# Fitting a minibinder to the ribonuclease P protein

The surface this binder covers takes in an aromatic patch where a helix meets a sheet, the edge of that sheet, and a rim rich in arginine and lysine. It belongs to the protein component of ribonuclease P from Actinomycetota, part of the enzyme that trims precursor tRNAs.

Target sequence: MSRADGEGPREKRGRITRSRDFDAVYRRGRSAANRHMVVYAFPREREGDTDARLGLSVSKKVGGAVQRNRVKRVLREQFAGLDNRVPAGQDVVVIARRGLAEYADEQGSAAVGARLGELLERLFEAGGATP

Starting binder, 71 residues: ELPEDSPEFLRLAALIKLLMKEMKKELGVVKVTLEEVAEALSPENQKIMRKNAKKLEKAVKEYDLEIYDFQ

The binder lays helix 1 across the patch and pairs a strand with the sheet edge. All structures and outcomes here are computed, and none is measured. Each mutant is made from the incumbent, the best design so far, and compared with it.

## The aromatic patch

What happens when L15Y and L41F replace two binder leucines with rings? L15, in helix 1, touches target F22, Y26 and Y40, while L41, in a loop, touches F22.

Computed binding goes up sharply, and this mutant becomes the incumbent. Y15 lies against target V25, Y26, Y40 and F42 and hydrogen-bonds to the F22 backbone, while F41 meets Y26. The rings probably fill the patch better, though neither can be credited alone.

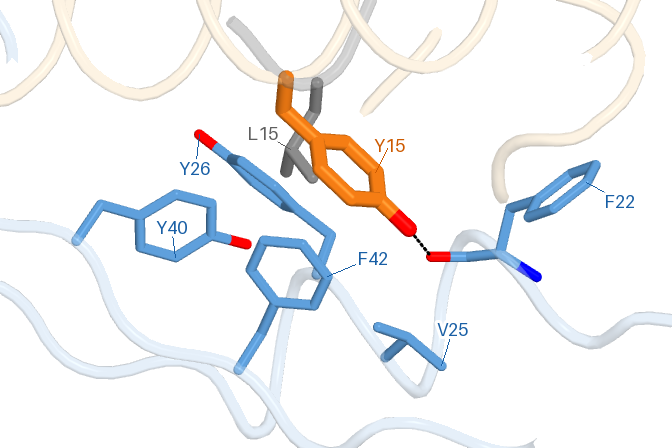
L15Y beside target F22, V25, Y26, Y40 and F42, with the old side chain gray, the new one orange and target residues blue. Only one of the repeated predictions is pictured each time, with dashes for its possible hydrogen bonds; some don't hold up in repeat predictions, and the text doesn't count them.

Binder R11, in helix 1, touches target Y26 and Y40 and hydrogen-bonds to the backbone of Y26 and G29. How does R11V fare?

It is predicted to boost binding greatly and is carried forward. V11 keeps only the Y40 contact. A compact nonpolar group may suit this spot better than a long, positive one facing an already basic protein.

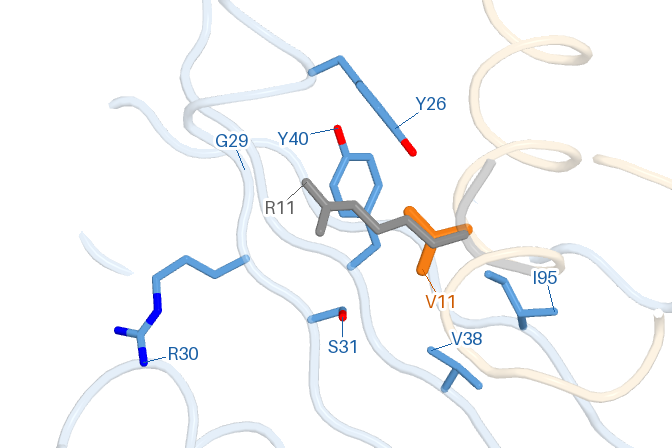
R11V with target Y26, G29, V38 and Y40.

## The strand's tip and the region around helix 2

Just past the binder's strand, F70 pairs its backbone with target A52 and nestles among R53, L54, F79, D83 and V86. What does F70S do?

The substitution is predicted to destabilize the complex severely. Serine holds only a hydrogen bond to the A52 backbone, presumably leaving the ring's pocket empty.

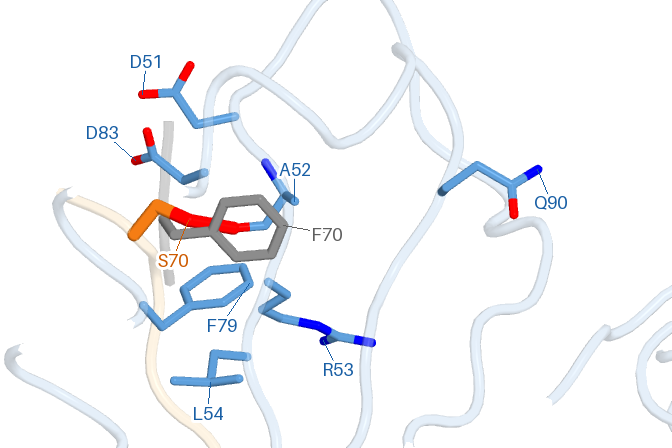
F70S with target A52, L54, F79 and D83.

What about A38I with I67F? Binder A38, in helix 2, has no lasting target contact, and I67, in the strand, rests on target R53.

Computed binding falls steeply. I38 still finds no steady partner, while F67 moves onto target L54, G55 and V93, and helix 1 loses its salt bridges to target R20. The added bulk may disturb the helix's seating, but either substitution could be responsible.

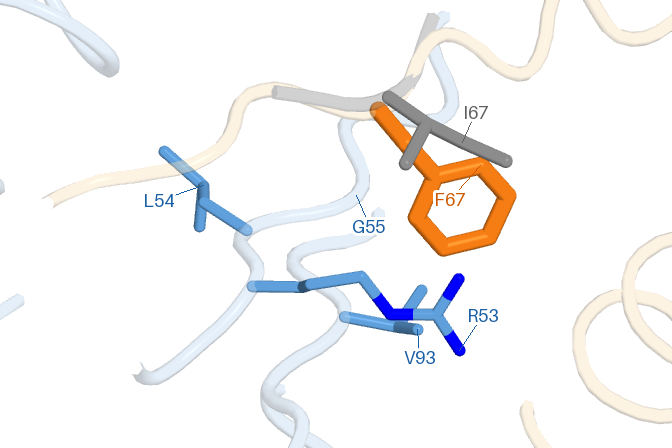
I67F with target R53, L54, G55 and V93.

Binder loop residue S42 hydrogen-bonds to target D23, and F70 occupies its pocket. How do S42Y and F70I perform together?

The pair is predicted to be very harmful. The binder shifts, with Y42 leaving D23 for target R15, I16 and S19. Since I70 retains most of the pocket contacts, losing the D23 bonds is a plausible cause, though not an isolated one.

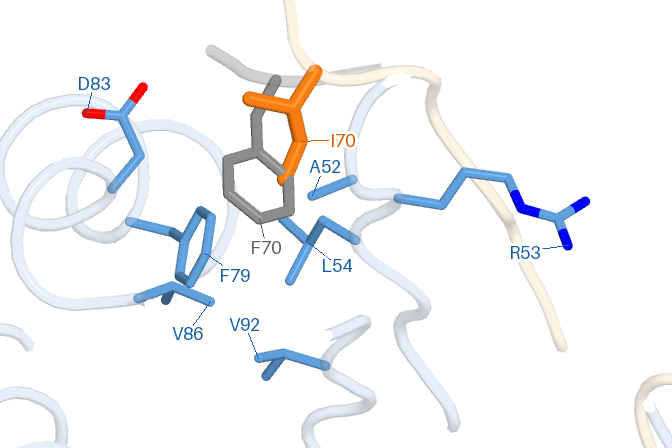
F70I with target A52, L54, F79 and V86.

## The central face and the approach to the strand

In helix 1, V11 touches target Y40, and Y15 sits in the aromatic patch, bonded to the F22 backbone. What follows from V11I with Y15F?

Computed binding hardly moves, so the incumbent stays. I11 adds target V38, and F15 keeps the packing without the hydrogen bond. The hydroxyl seems dispensable, unless isoleucine makes up for it.

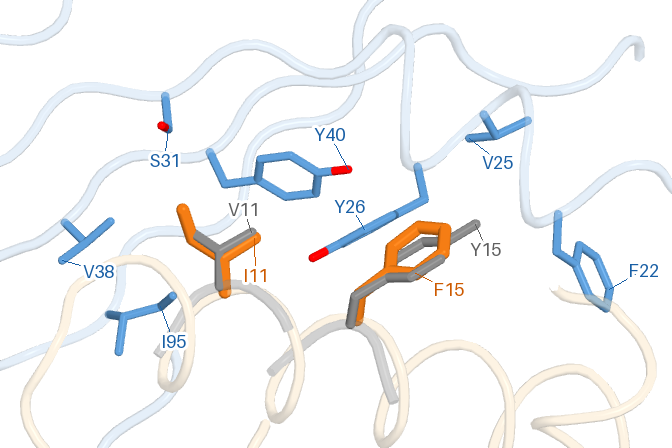
Y15F and V11I with target F22, Y26, V38 and Y40.

Binder E62, in helix 3, shares a backbone hydrogen bond with target K60. What does reversing its charge with E62K do?

It is predicted to diminish binding drastically. No reliable placement of the binder emerges, so new contacts cannot be read. Repulsion from target K60 and K61 is a reasonable guess.

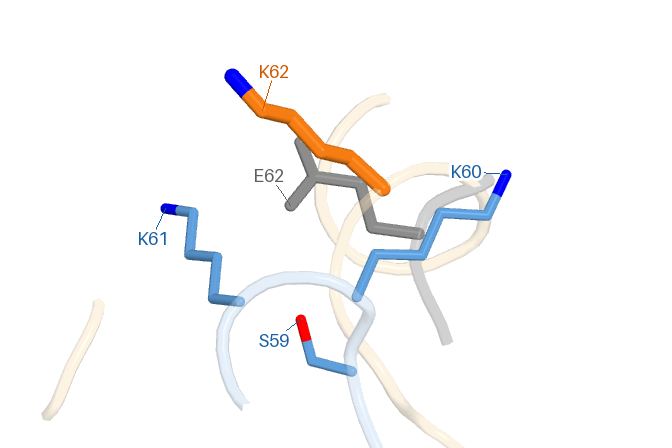
E62K, laid onto the earlier design's pose, near target S59, K60 and K61.

How does Y15A compare with the incumbent, whose tyrosine touches target V25, Y26, Y40 and F42?

Computed binding goes down a long way. Alanine reaches only Y26, and binder S42 loses a hydrogen bond to target D23. Together with the phenylalanine mutant, this suggests that the ring's bulk is what counts.

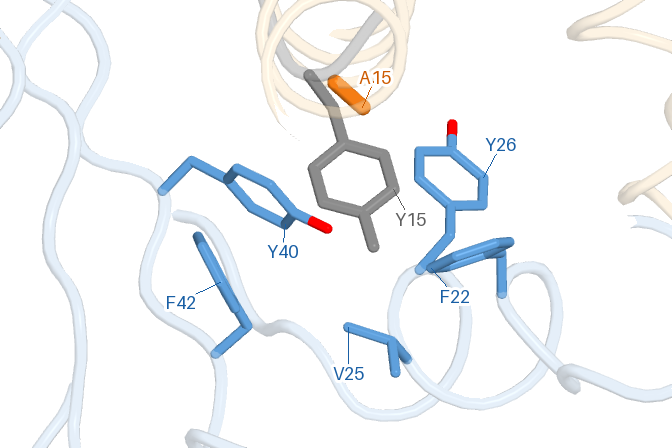
Y15A with target V25, Y26, Y40 and F42.

Binder L12, in helix 1, and F41 both lean on target Y26, and F41 also touches D23. What comes of L12E with F41Y?

This mutant is predicted to destabilize the complex markedly. E12 still touches Y26 and adds a hydrogen bond to it, but Y41 only grazes D23. Polar groups may be costly to bury here, although the two effects cannot be separated.

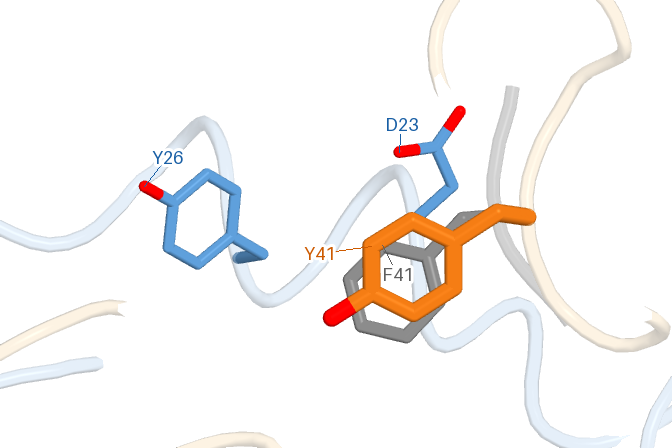
F41Y with target D23 and Y26.

What if A14G and L65G are combined? Binder A14, in helix 1, touches target I95, and L65, in the strand, covers target G55 and S57.

The predicted harm is large. Both glycines make only glancing contact with the sheet. Lost packing and a floppier backbone probably contribute, at either position or both.

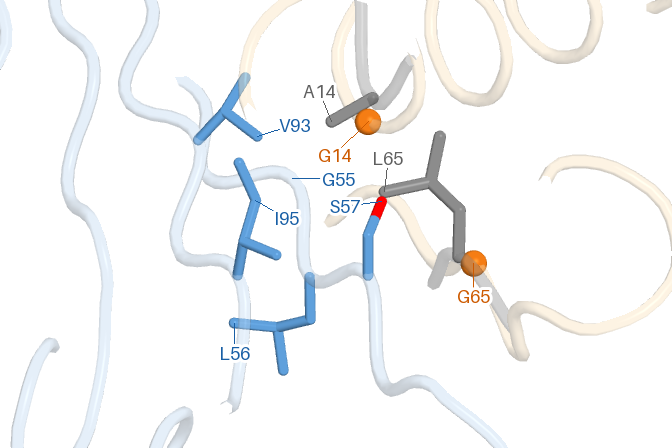
L65G and A14G with target G55, L56, S57, V93 and I95.

## The sheet edge and the basic rim

Y63 begins the binder's strand and lies against target S59. How does Y63Q turn out?

It is predicted to be helpful, and the mutant takes over as incumbent. Q63 hydrogen-bonds to target S57 instead. A slimmer polar side chain may match these serines better than a ring does.

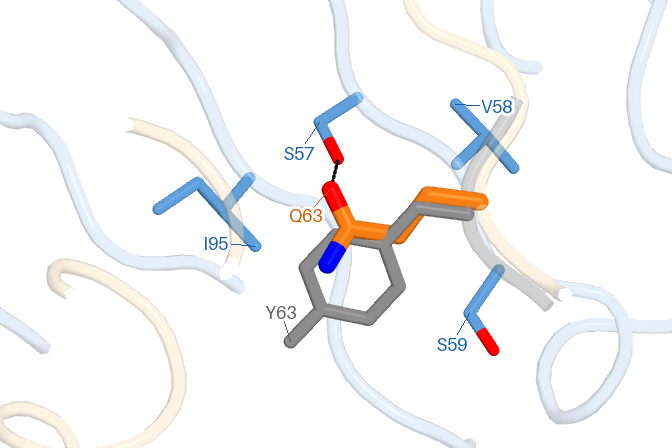
Y63Q with target S57, V58 and S59.

At the end of helix 1, L27 touches target K12, R13 and I16. What is the effect of L27Y?

The substitution is predicted to be harmless but brings no gain, and it is not kept. Y27 has no persistent target contact, and binder E26 loses its salt bridge to target R20, which suggests that this rim contributes little.

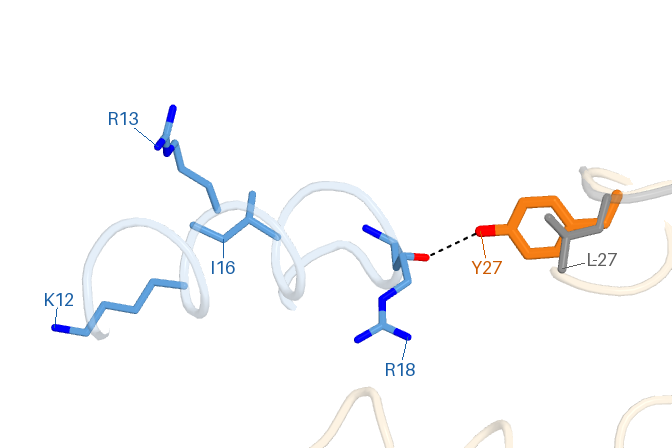
L27Y with target K12, R13 and I16.

And A40K, where the helix 2 alanine touches target T17 and F22?

Computed binding stays level, leaving the incumbent in place. K40 still meets F22, perhaps through its nonpolar stem while the charge stays in water.

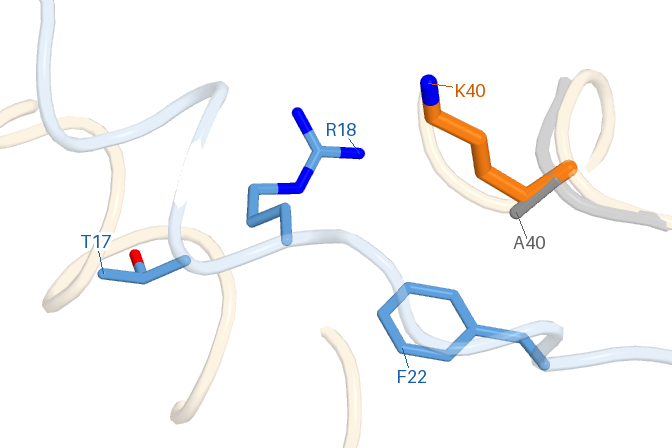
A40K with target T17, R18 and F22.

What if that alanine, beside target T17 and F22, and the binder's pocket ring, beside L54 and F79, change together as A40F and F70Y?

The pair is predicted to be neutral and is set aside. F40 adds target I16. Y70 keeps most of the pocket, losing V86 but hydrogen-bonding to the backbone of target Q90. The pocket apparently accepts either ring, barring effects that cancel.

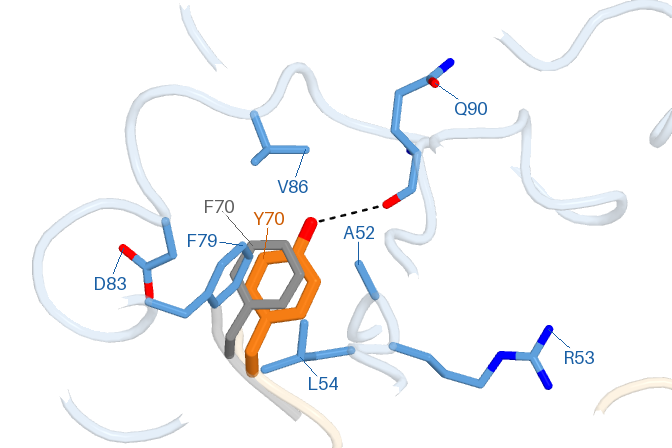
F70Y with target L54, F79, V86 and Q90.

Binder strand residue E66 pairs its backbone with target L56 and forms a salt bridge with K72. What does E66M do?

Computed binding is about the same, so glutamate remains. M66 preserves the backbone pairing and lies along K72, so the charge seems to matter little.

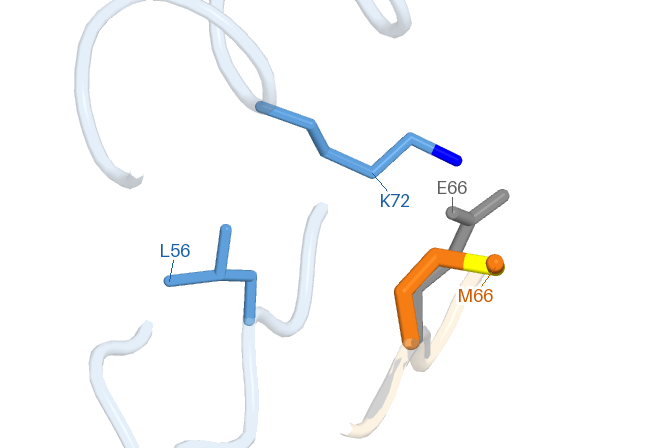
E66M with target L56 and K72.

How about E36L, given that this helix 2 glutamate forms a salt bridge with target R13?

It is predicted to neither help nor harm, and the incumbent stands. L36 makes no steady contact. The bridge may be worth little because water competes for both charges.

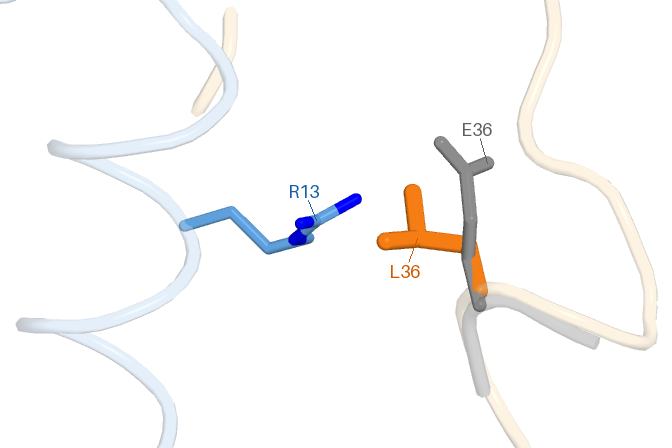
E36L with target R13.

What does L27Q do at the binder leucine that touches target K12, R13 and I16?

Predicted binding is essentially unchanged, and leucine stays. Q27 lets go of those residues, and binder E36 parts from R13, again pointing to a forgiving rim.

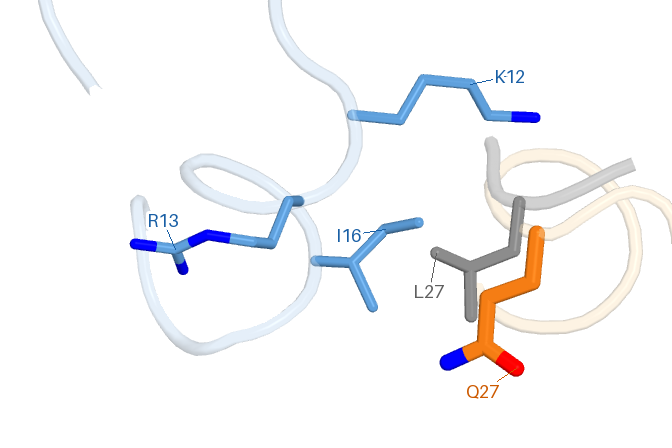
L27Q with target K12, R13 and I16.

## The whole interface

The best design overall carries R11V, L15Y, L41F and Y63Q, and is predicted to bind far better than the start.

Its sequence: ELPEDSPEFLVLAAYIKLLMKEMKKELGVVKVTLEEVAEAFSPENQKIMRKNAKKLEKAVKEQDLEIYDFQ

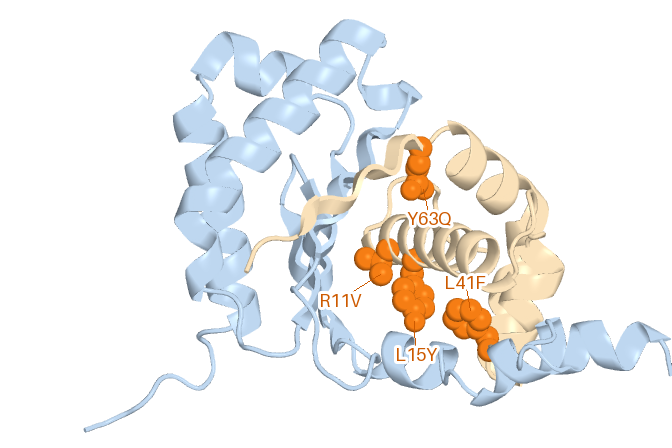
The final complex, with the target pale blue, the binder pale orange and side chains that differ from the start as orange spheres.

The predictions favor two aromatic anchors on the binder: position 15 against target V25, Y26, Y40 and F42, and position 70 beside target L54 and F79. Phenylalanine or tyrosine appears to serve at either. They also favor a branched nonpolar residue at 11, glutamine at 63, and a strand paired with the sheet edge. Binder positions 27, 36, 40 and 66 tolerate the substitutions tried.

The predictions argue against shrinking either anchor to a small side chain or placing lysine at 62. Less certainly, because the evidence comes from paired substitutions, they favor keeping binder L12, F41 and S42, avoiding glycine at 14 and 65, and avoiding extra bulk at 38 and 67.